Client: The target is an Asp23/Gls24 family envelope stress response protein from Bacillota, possibly a single domain of it: MKEFVGGSCYVANEVIDTVIAQAAAKVEGVSQVRGYDAKNGRLKSHYDKLIQTESQDGHLITALTLSVSRDAVIKDVVYQAQVAIKEEVESMFGLVCDRVDVVVI

The starting binder is this nanobody, numbered sequentially along its chain: EVQLVESGGGLVQAGGSLGLSCSASGLTSSIGATGWYRQAPGKQREFVARIFSNGNINYADTVKGRFTISRDNAKNTVYLQMNSLKPEDTAVYYCSSITYNLNLYWGQGTLVTVSS

A model of the two together, with the target as the first chain:
């Protein structure tokens, strides 16, 4: 987080996690992001056990679970999701995303 | 460990075309994806296009059908061909590369101005 004149600006984890889920869900070959309701574009009620993000001092790590379509190459889909998440989080929030852990089901 | 240099920006009339280049140097074999972002004055930086080392390509909806990303591996260069340009495409265009271990690098940007 960057500090501003007169105080600090903090971004709620739910906002960050929504961006993470949306970035992953747009990747070709991802069929489901656990904890994310792609139809309505929002996180599910108990998403915090499924998308786990920790941030401190402008740095972030995140872990999420994806399902991958049957014909997709799992390693390629995972890497594309990691790229999409890291670039979107860093460009949108100015954070450094050190790690994106992906579990495939 | 990766350096990126954009080139090709400039002034172009609406409806015209412009090609951008992103030349990579350093540990270029570690790059898994290269892409383009853009930022207009007073706006948030937005994704434009990305090409992965396996050949997969993504485009933002706002540029599909008008912009084409491609790669020349021998030159370690990624190109963005921009056709049917609109004033809304005016921005500083940034090249990005990300390694297989998720190290992200940015170029310094090249200005594209589309006049009406």
């Amino acid at each position: 987080m960057k500090e501003f004149v007169g105080g600090s600006c903090y971004v709620a984890n739910e906002v960050i996690d929504t961006v993470i889920a949306q970035a992953a869900a747009k990747v070709e070959g991802v069929s489901q992001v656990r904890g994310y309701d792609a139809k309505n574009g929002r996180l599910k009620s108990h998403y915090d056990k499924l998308i786990q993000t920790e941030s401190q001092d402008g740095h972030l790590i995140t872990a999420l679970t994806l399902s991958v379509s049957r014909d997709a190459v799992i390693k390629d889909v995972v890497y594309q999701a990691q790229v999409a998440i890291k670039e979107e989080v860093e460009s949108m929030f100015g954070l450094v995303c050190d790690r994106v852990d992906v579990v495939v089901i | 460990e990766v350096q990126l240099v954009e080139s090709g920006g400039g002034l172009v009339q609406a409806g015209g075309s412009l090609g951008l280049s992103c030349s990579a140097s350093g540990l270029t074999s570690s790059i898994g994806a290269t892409g383009w972002y853009r930022q207009a004055p007073g706006k948030q930086r937005e994704f434009v296009a990305r090409i992965f080392s396996n050949g997969n390509i993504n485009y933002a909806d706002t540029v599909k059908g008008r912009f084409t990303i491609s790669r020349d591996n021998a030159k370690n260069t990624v190109y963005l061909q921009m056709n049917s340009l609109k004033p809304e495409d005016t921005a500083v265009y940034y090249c990005s590369s990300i390694t297989y271990n998720l190290n992200l690098y940015w170029g310094q940007g090249t200005l594209v101005t589309v006049s009406s």

Consultant: Every structure and outcome here is a computed prediction, with no laboratory measurement behind it.

Client: Should Phe52Ile in the binder be avoided?

Consultant: Yes, predicted binding drops sharply. Phe52, in CDR2, rests against the target's Tyr79, Gln80 and Val83, whereas the isoleucine variant has no reliable bound structure. A smaller, branched side chain probably cannot cover that patch as a flat ring does.

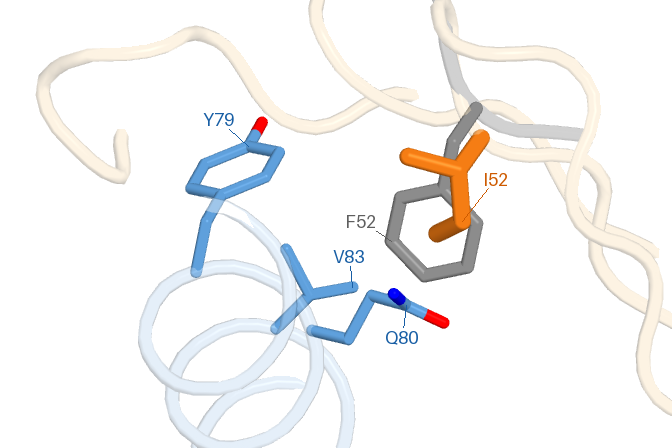
Phe52Ile beside the target's Tyr79, Gln80 and Val83, with the old side chain gray, the new one orange and target residues blue. These views use one predicted model apiece and draw its polar contacts as dashes; the text goes by what most predictions agree on, which may be fewer bonds.

Client: Is Gly32Asn bad news for binding?

Consultant: Yes, the predicted loss is large. Gly32, in CDR1, only grazes the target's Tyr79, and with asparagine the binder cannot be placed with confidence. There may be no room for a side chain, or the loop may need glycine's flexibility.

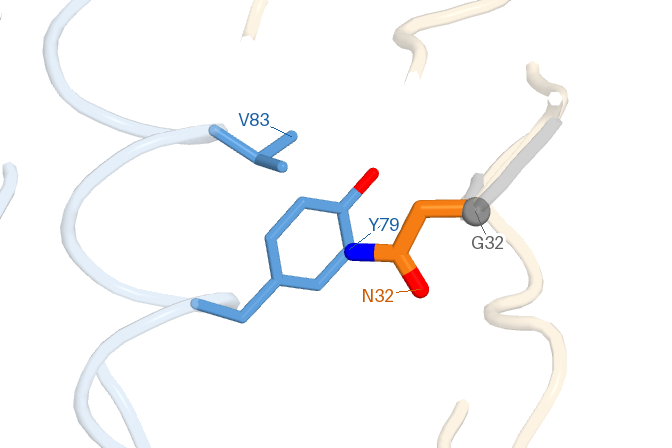
Gly32Asn laid onto the earlier design's pose, near the target's Tyr79 and Val83.

Client: Is the Ile98Trp variant worse at binding than the starting design?

Consultant: Yes, it is predicted to be far worse. Ile98, in CDR3, lies against the target's Val83 and Lys86 while its backbone hydrogen-bonds to Tyr79. Tryptophan yields no dependable complex, perhaps because its double ring is too wide for the space.

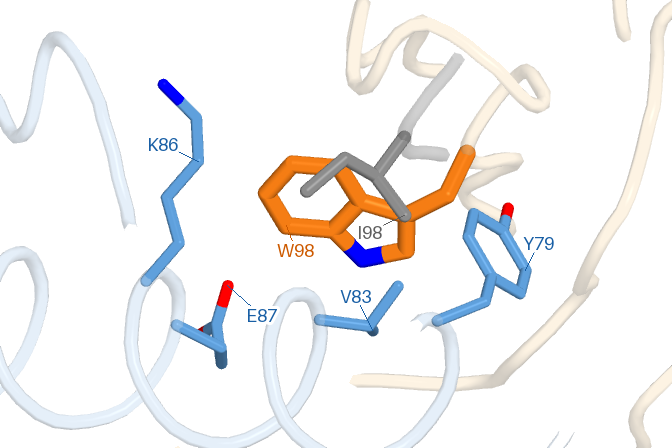
Ile98Trp with the target's Tyr79, Val83, Lys86 and Glu87.

Client: Does Ile98Tyr confer improved recognition of the target?

Consultant: Yes, predicted recognition improves, and this variant becomes the current lead. Tyrosine keeps isoleucine's contacts with the target's Tyr79, Val83 and Lys86. Elsewhere, the binder's Ala33 gains a backbone hydrogen bond to Tyr79 and its Leu102 reaches Val83, while its Gln44 loses a hydrogen bond to the backbone of the target's Met92. The gain may come from the binder settling better around Tyr79 and Val83.

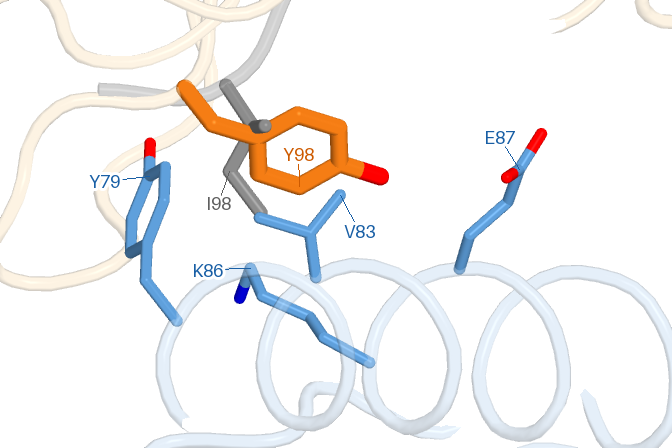
Ile98Tyr with the target's Tyr79, Val83, Lys86 and Glu87.

Client: Should Leu102Val, added to that lead, go into affinity maturation?

Consultant: No, it is predicted to undermine binding severely. Leu102, in CDR3, touches the target's Tyr79, Gln82, Val83, Lys86 and Val100, and its backbone hydrogen-bonds to Lys86. Valine loses that bond and the Val100 contact, and a new hydrogen bond from the binder's Tyr98 to the target's Glu87 does not compensate. Leucine's extra reach seems to matter.

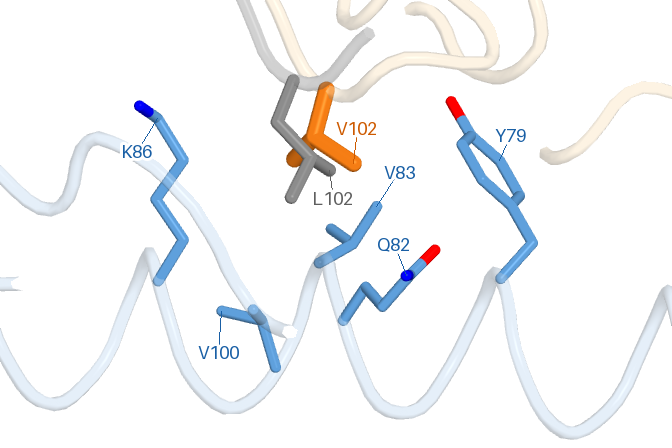
Leu102Val among the target's Tyr79, Gln82, Val83, Lys86 and Val100.

Client: Is Ala33Pro a mutation to avoid?

Consultant: Yes, modelled binding falls steeply. Ala33, in CDR1, hydrogen-bonds through its backbone to the target's Tyr79, and the proline variant finds no convincing position. Proline restricts the backbone and removes its amide hydrogen, either of which could disturb that bond.

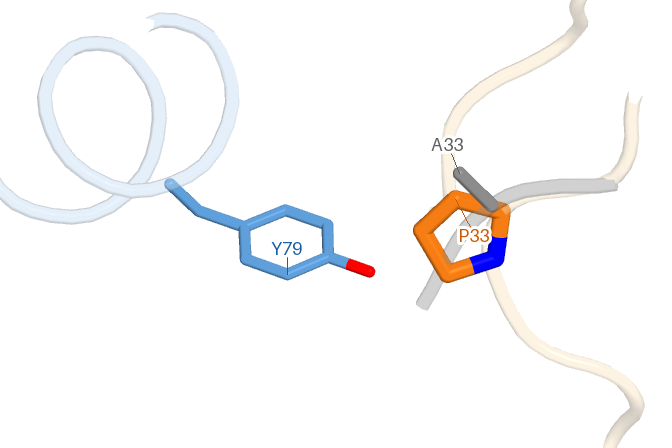
Ala33Pro laid onto the earlier design's pose, beside the target's Tyr79.

Client: Would Arg50Gly be bad news for the binder?

Consultant: Yes, predicted binding is much weaker. Arg50, in CDR2, forms a salt bridge with the target's Glu87 and leans on Val83. Glycine can supply neither the charge nor the bulk, which plausibly explains why no trustworthy complex emerges.

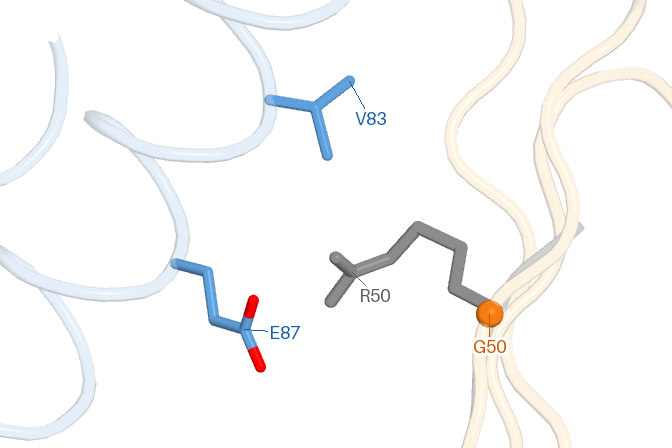
Arg50Gly laid onto the earlier design's pose, with the target's Val83 and Glu87.

Client: Does the Tyr98Phe variant bind worse than the current lead?

Consultant: Yes, far worse in the prediction. Tyr98 sits against the target's Val83 and Lys86 with a backbone bond to Tyr79, but phenylalanine leaves the binding arrangement uncertain. Only the hydroxyl is removed, and it has no evident hydrogen bond to the target in the lead, so the contacts do not explain the loss.

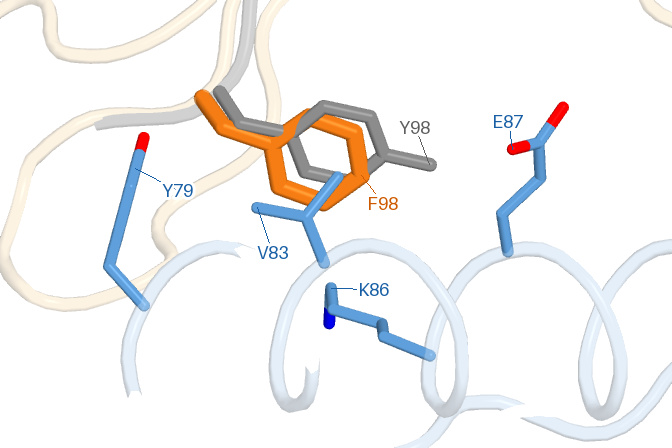
Tyr98Phe with the target's Tyr79, Val83, Lys86 and Glu87.

Client: Does Ala33Gly improve recognition?

Consultant: No, predicted recognition worsens greatly, with no reliable placement on the target. Glycine could in principle keep alanine's backbone bond to the target's Tyr79, but it loosens the chain. Taken with proline, this suggests that alanine holds the backbone in a shape suited to that bond.

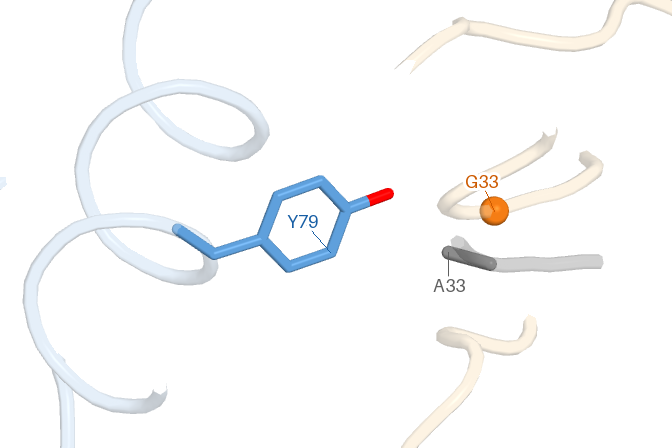
Ala33Gly beside the target's Tyr79.

Client: Does Leu102Tyr belong in the affinity-maturation round?

Consultant: No, it is expected to weaken binding badly. Leucine fits among the target's Tyr79, Gln82, Val83, Lys86 and Val100, while tyrosine gives no credible bound structure. With valine apparently too short and tyrosine probably too bulky, this site looks selective for size and shape.

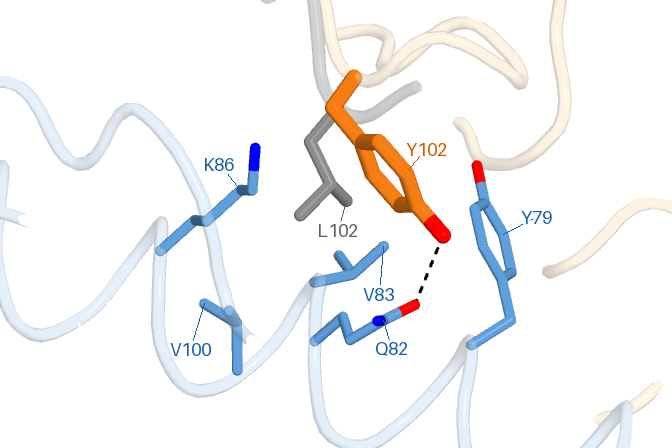
Leu102Tyr among the target's Tyr79, Gln82, Val83, Lys86 and Val100.

Client: Should Phe52Trp be avoided?

Consultant: No, it boosts predicted binding, and the current lead now carries both Ile98Tyr and Phe52Trp. Tryptophan covers the same target residues as phenylalanine: Tyr79, Gln80 and Val83. The binder's Arg50 loses its contact with Val83, and its Asn56 no longer touches or hydrogen-bonds to Gln80. The broader ring may cover the patch well enough to outweigh those losses, which would also fit isoleucine's poor showing.

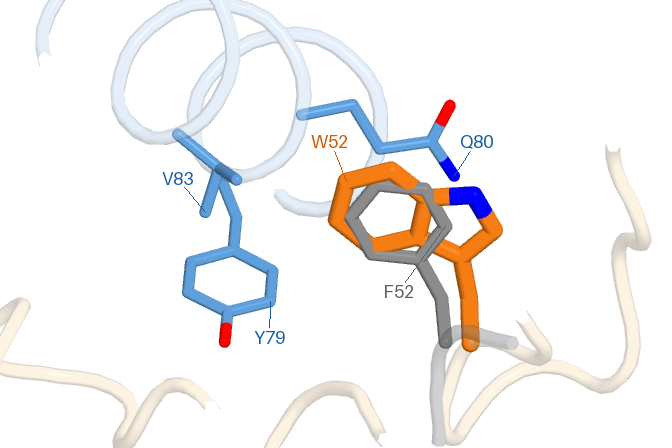
Phe52Trp against the target's Tyr79, Gln80 and Val83.

Client: On this new lead, is Asn54Arg bad news?

Consultant: Yes, computed binding suffers heavily. Asn54, in CDR2, touches and hydrogen-bonds to the target's Asp76. Arginine might seem a natural partner for aspartate, yet no dependable complex forms. It may be too long for a contact that asparagine makes at close range.

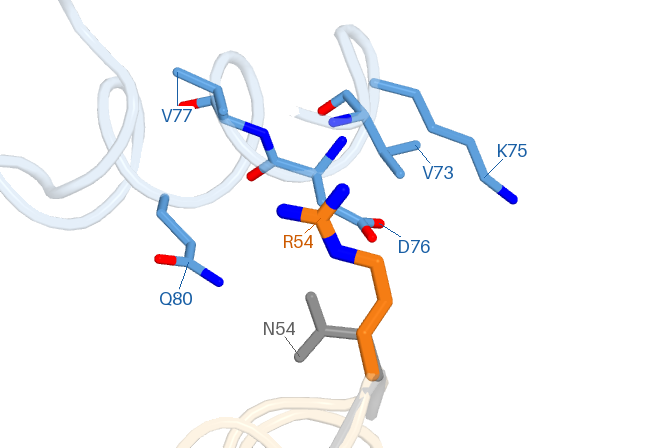
Asn54Arg laid onto the earlier design's pose, near the target's Val73, Lys75, Asp76, Val77 and Gln80.

Client: Is the Gly32Asp variant a worse binder than the current lead?

Consultant: Yes, it is predicted to be much worse. Glycine's light touch on the target's Tyr79 gives way to an unresolved binding arrangement. Neutral asparagine fares similarly, so the negative charge is unlikely to be the whole cause.

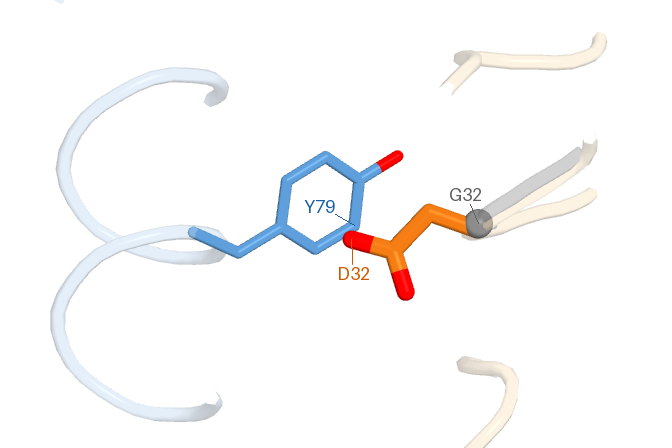
Gly32Asp laid onto the earlier design's pose, beside the target's Tyr79.

Client: Does Tyr98Asp give better recognition of the target?

Consultant: No, predicted recognition worsens, though less drastically than with the other losses so far. Aspartate keeps the backbone bond to the target's Tyr79 and the Val83 contact, but trades Lys86 for Glu87, where like charges probably repel. The binder's Ala33 loses its bond to Tyr79, and its Asn54 and Leu102 lose packing against Asp76 and Val100, respectively. New contacts from the binder's Tyr37 and Arg45 to the target's Ser91, and from its Leu104 to Lys86, do not make up the difference.

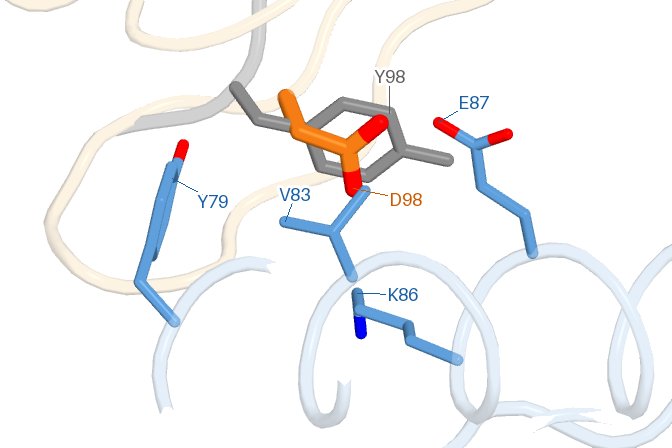
Tyr98Asp with the target's Tyr79, Val83, Lys86 and Glu87.

Client: With Trp52 now present, should Leu102Tyr go into affinity maturation?

Consultant: No, it is again predicted to damage binding severely. Leucine still nestles among the same target residues, now without its backbone bond to Lys86, and tyrosine again leaves the binder's position in doubt. The apparent size limit holds with either ring at binder position 52.

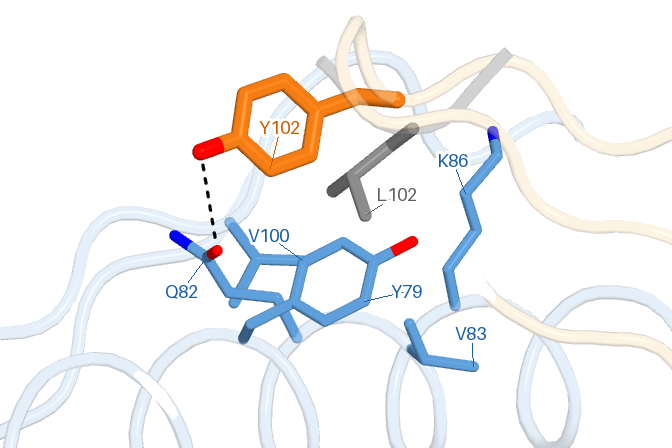
Leu102Tyr among the target's Tyr79, Gln82, Val83, Lys86 and Val100.

Client: Should Tyr98Phe be avoided alongside Trp52?

Consultant: Yes, predicted binding drops a long way. This time a complex is modelled, and phenylalanine retains tyrosine's backbone bond to the target's Tyr79 and its contacts with Val83 and Lys86. The hydroxyl appears to matter on this ring, but the unchanged contacts do not show why.

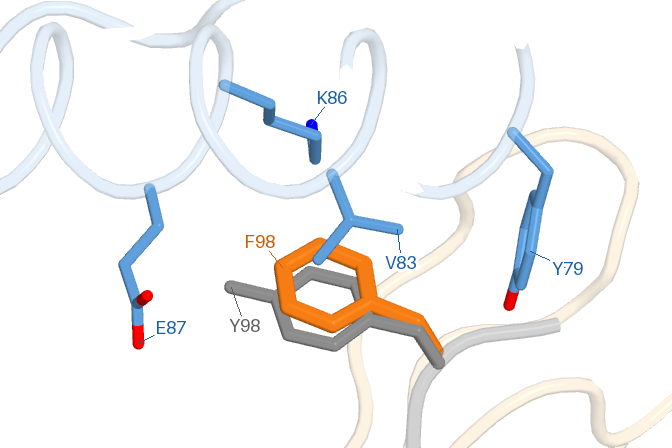
Tyr98Phe with the target's Tyr79, Val83, Lys86 and Glu87.

Client: Is Gly32Tyr bad news for binding?

Consultant: Yes, the expected loss is large. Glycine scarcely meets the target's Tyr79, and a ring could in principle add contact there, but no convincing complex results. Crowding or a distorted CDR1 seems likely.

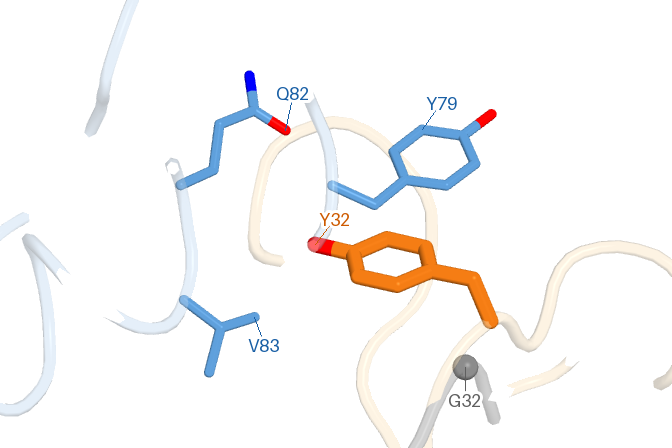
Gly32Tyr near the target's Tyr79, Gln82 and Val83.

Client: Is the Gly32Arg variant worse than the current lead?

Consultant: Yes, far worse by prediction. In place of glycine's slight contact with the target's Tyr79, there is again no reliable bound structure. Neutral, acidic, aromatic and basic replacements all fare badly, suggesting that the position needs glycine's small size or backbone freedom.

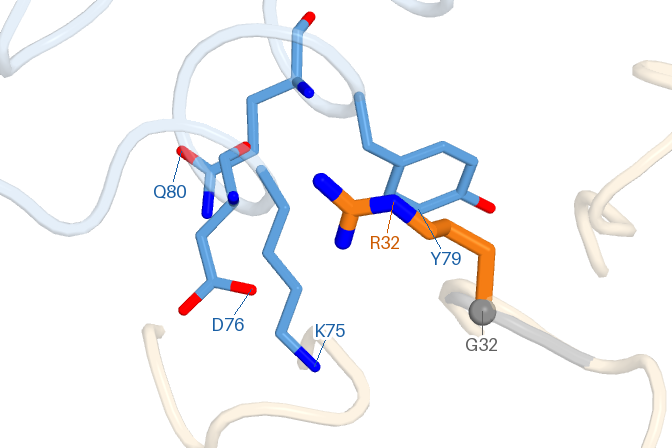
Gly32Arg laid onto the earlier design's pose, near the target's Lys75, Asp76, Tyr79 and Gln80.

Client: Which design comes out best overall?

Consultant: The Phe52Trp/Ile98Tyr variant is predicted to bind far better than the starting design, though its modelled interface is only moderately confident. Its sequence is: EVQLVESGGGLVQAGGSLGLSCSASGLTSSIGATGWYRQAPGKQREFVARIWSNGNINYADTVKGRFTISRDNAKNTVYLQMNSLKPEDTAVYYCSSYTYNLNLYWGQGTLVTVSS

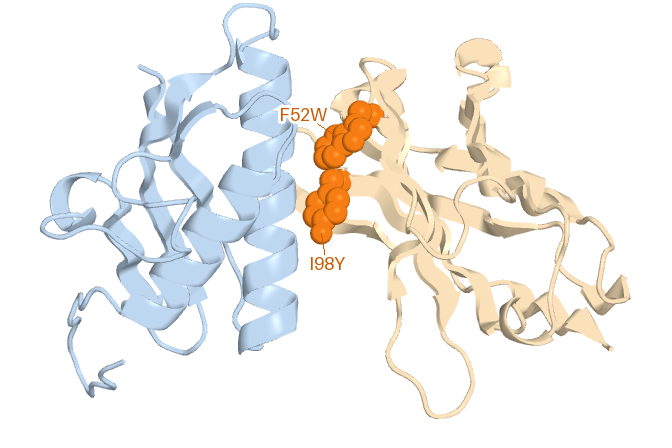
The whole final complex, with the target pale blue, the binder pale orange and the Phe52Trp/Ile98Tyr side chains as orange spheres.

Client: What does this target want from a binder?

Consultant: The predictions favor covering its helical surface from Asp76 to Glu87, centered on Tyr79 and Val83. The target's Tyr79 hydrogen-bonds to the backbone of the binder's Ala33, Tyr98 and Thr99, and meets the side chains of its Trp52, Tyr100 and Leu102.

On the binder, they favor a broad aromatic ring at 52, tyrosine specifically at 98, and leucine at 102 to reach the target's strand residue Val100. For polar partners, they favor the binder's Asn54 opposite the target's Asp76, and its Arg50 opposite Glu87, which also hydrogen-bonds to framework residue Tyr37. In CDR1, they favor keeping Gly32 and Ala33.

They argue against adding a side chain at 32, proline or glycine at 33, stripping the arginine from 50, isoleucine at 52, arginine at 54, and valine or tyrosine at 102. At 98, they disfavor tryptophan, phenylalanine and a negative charge beside the target's Glu87.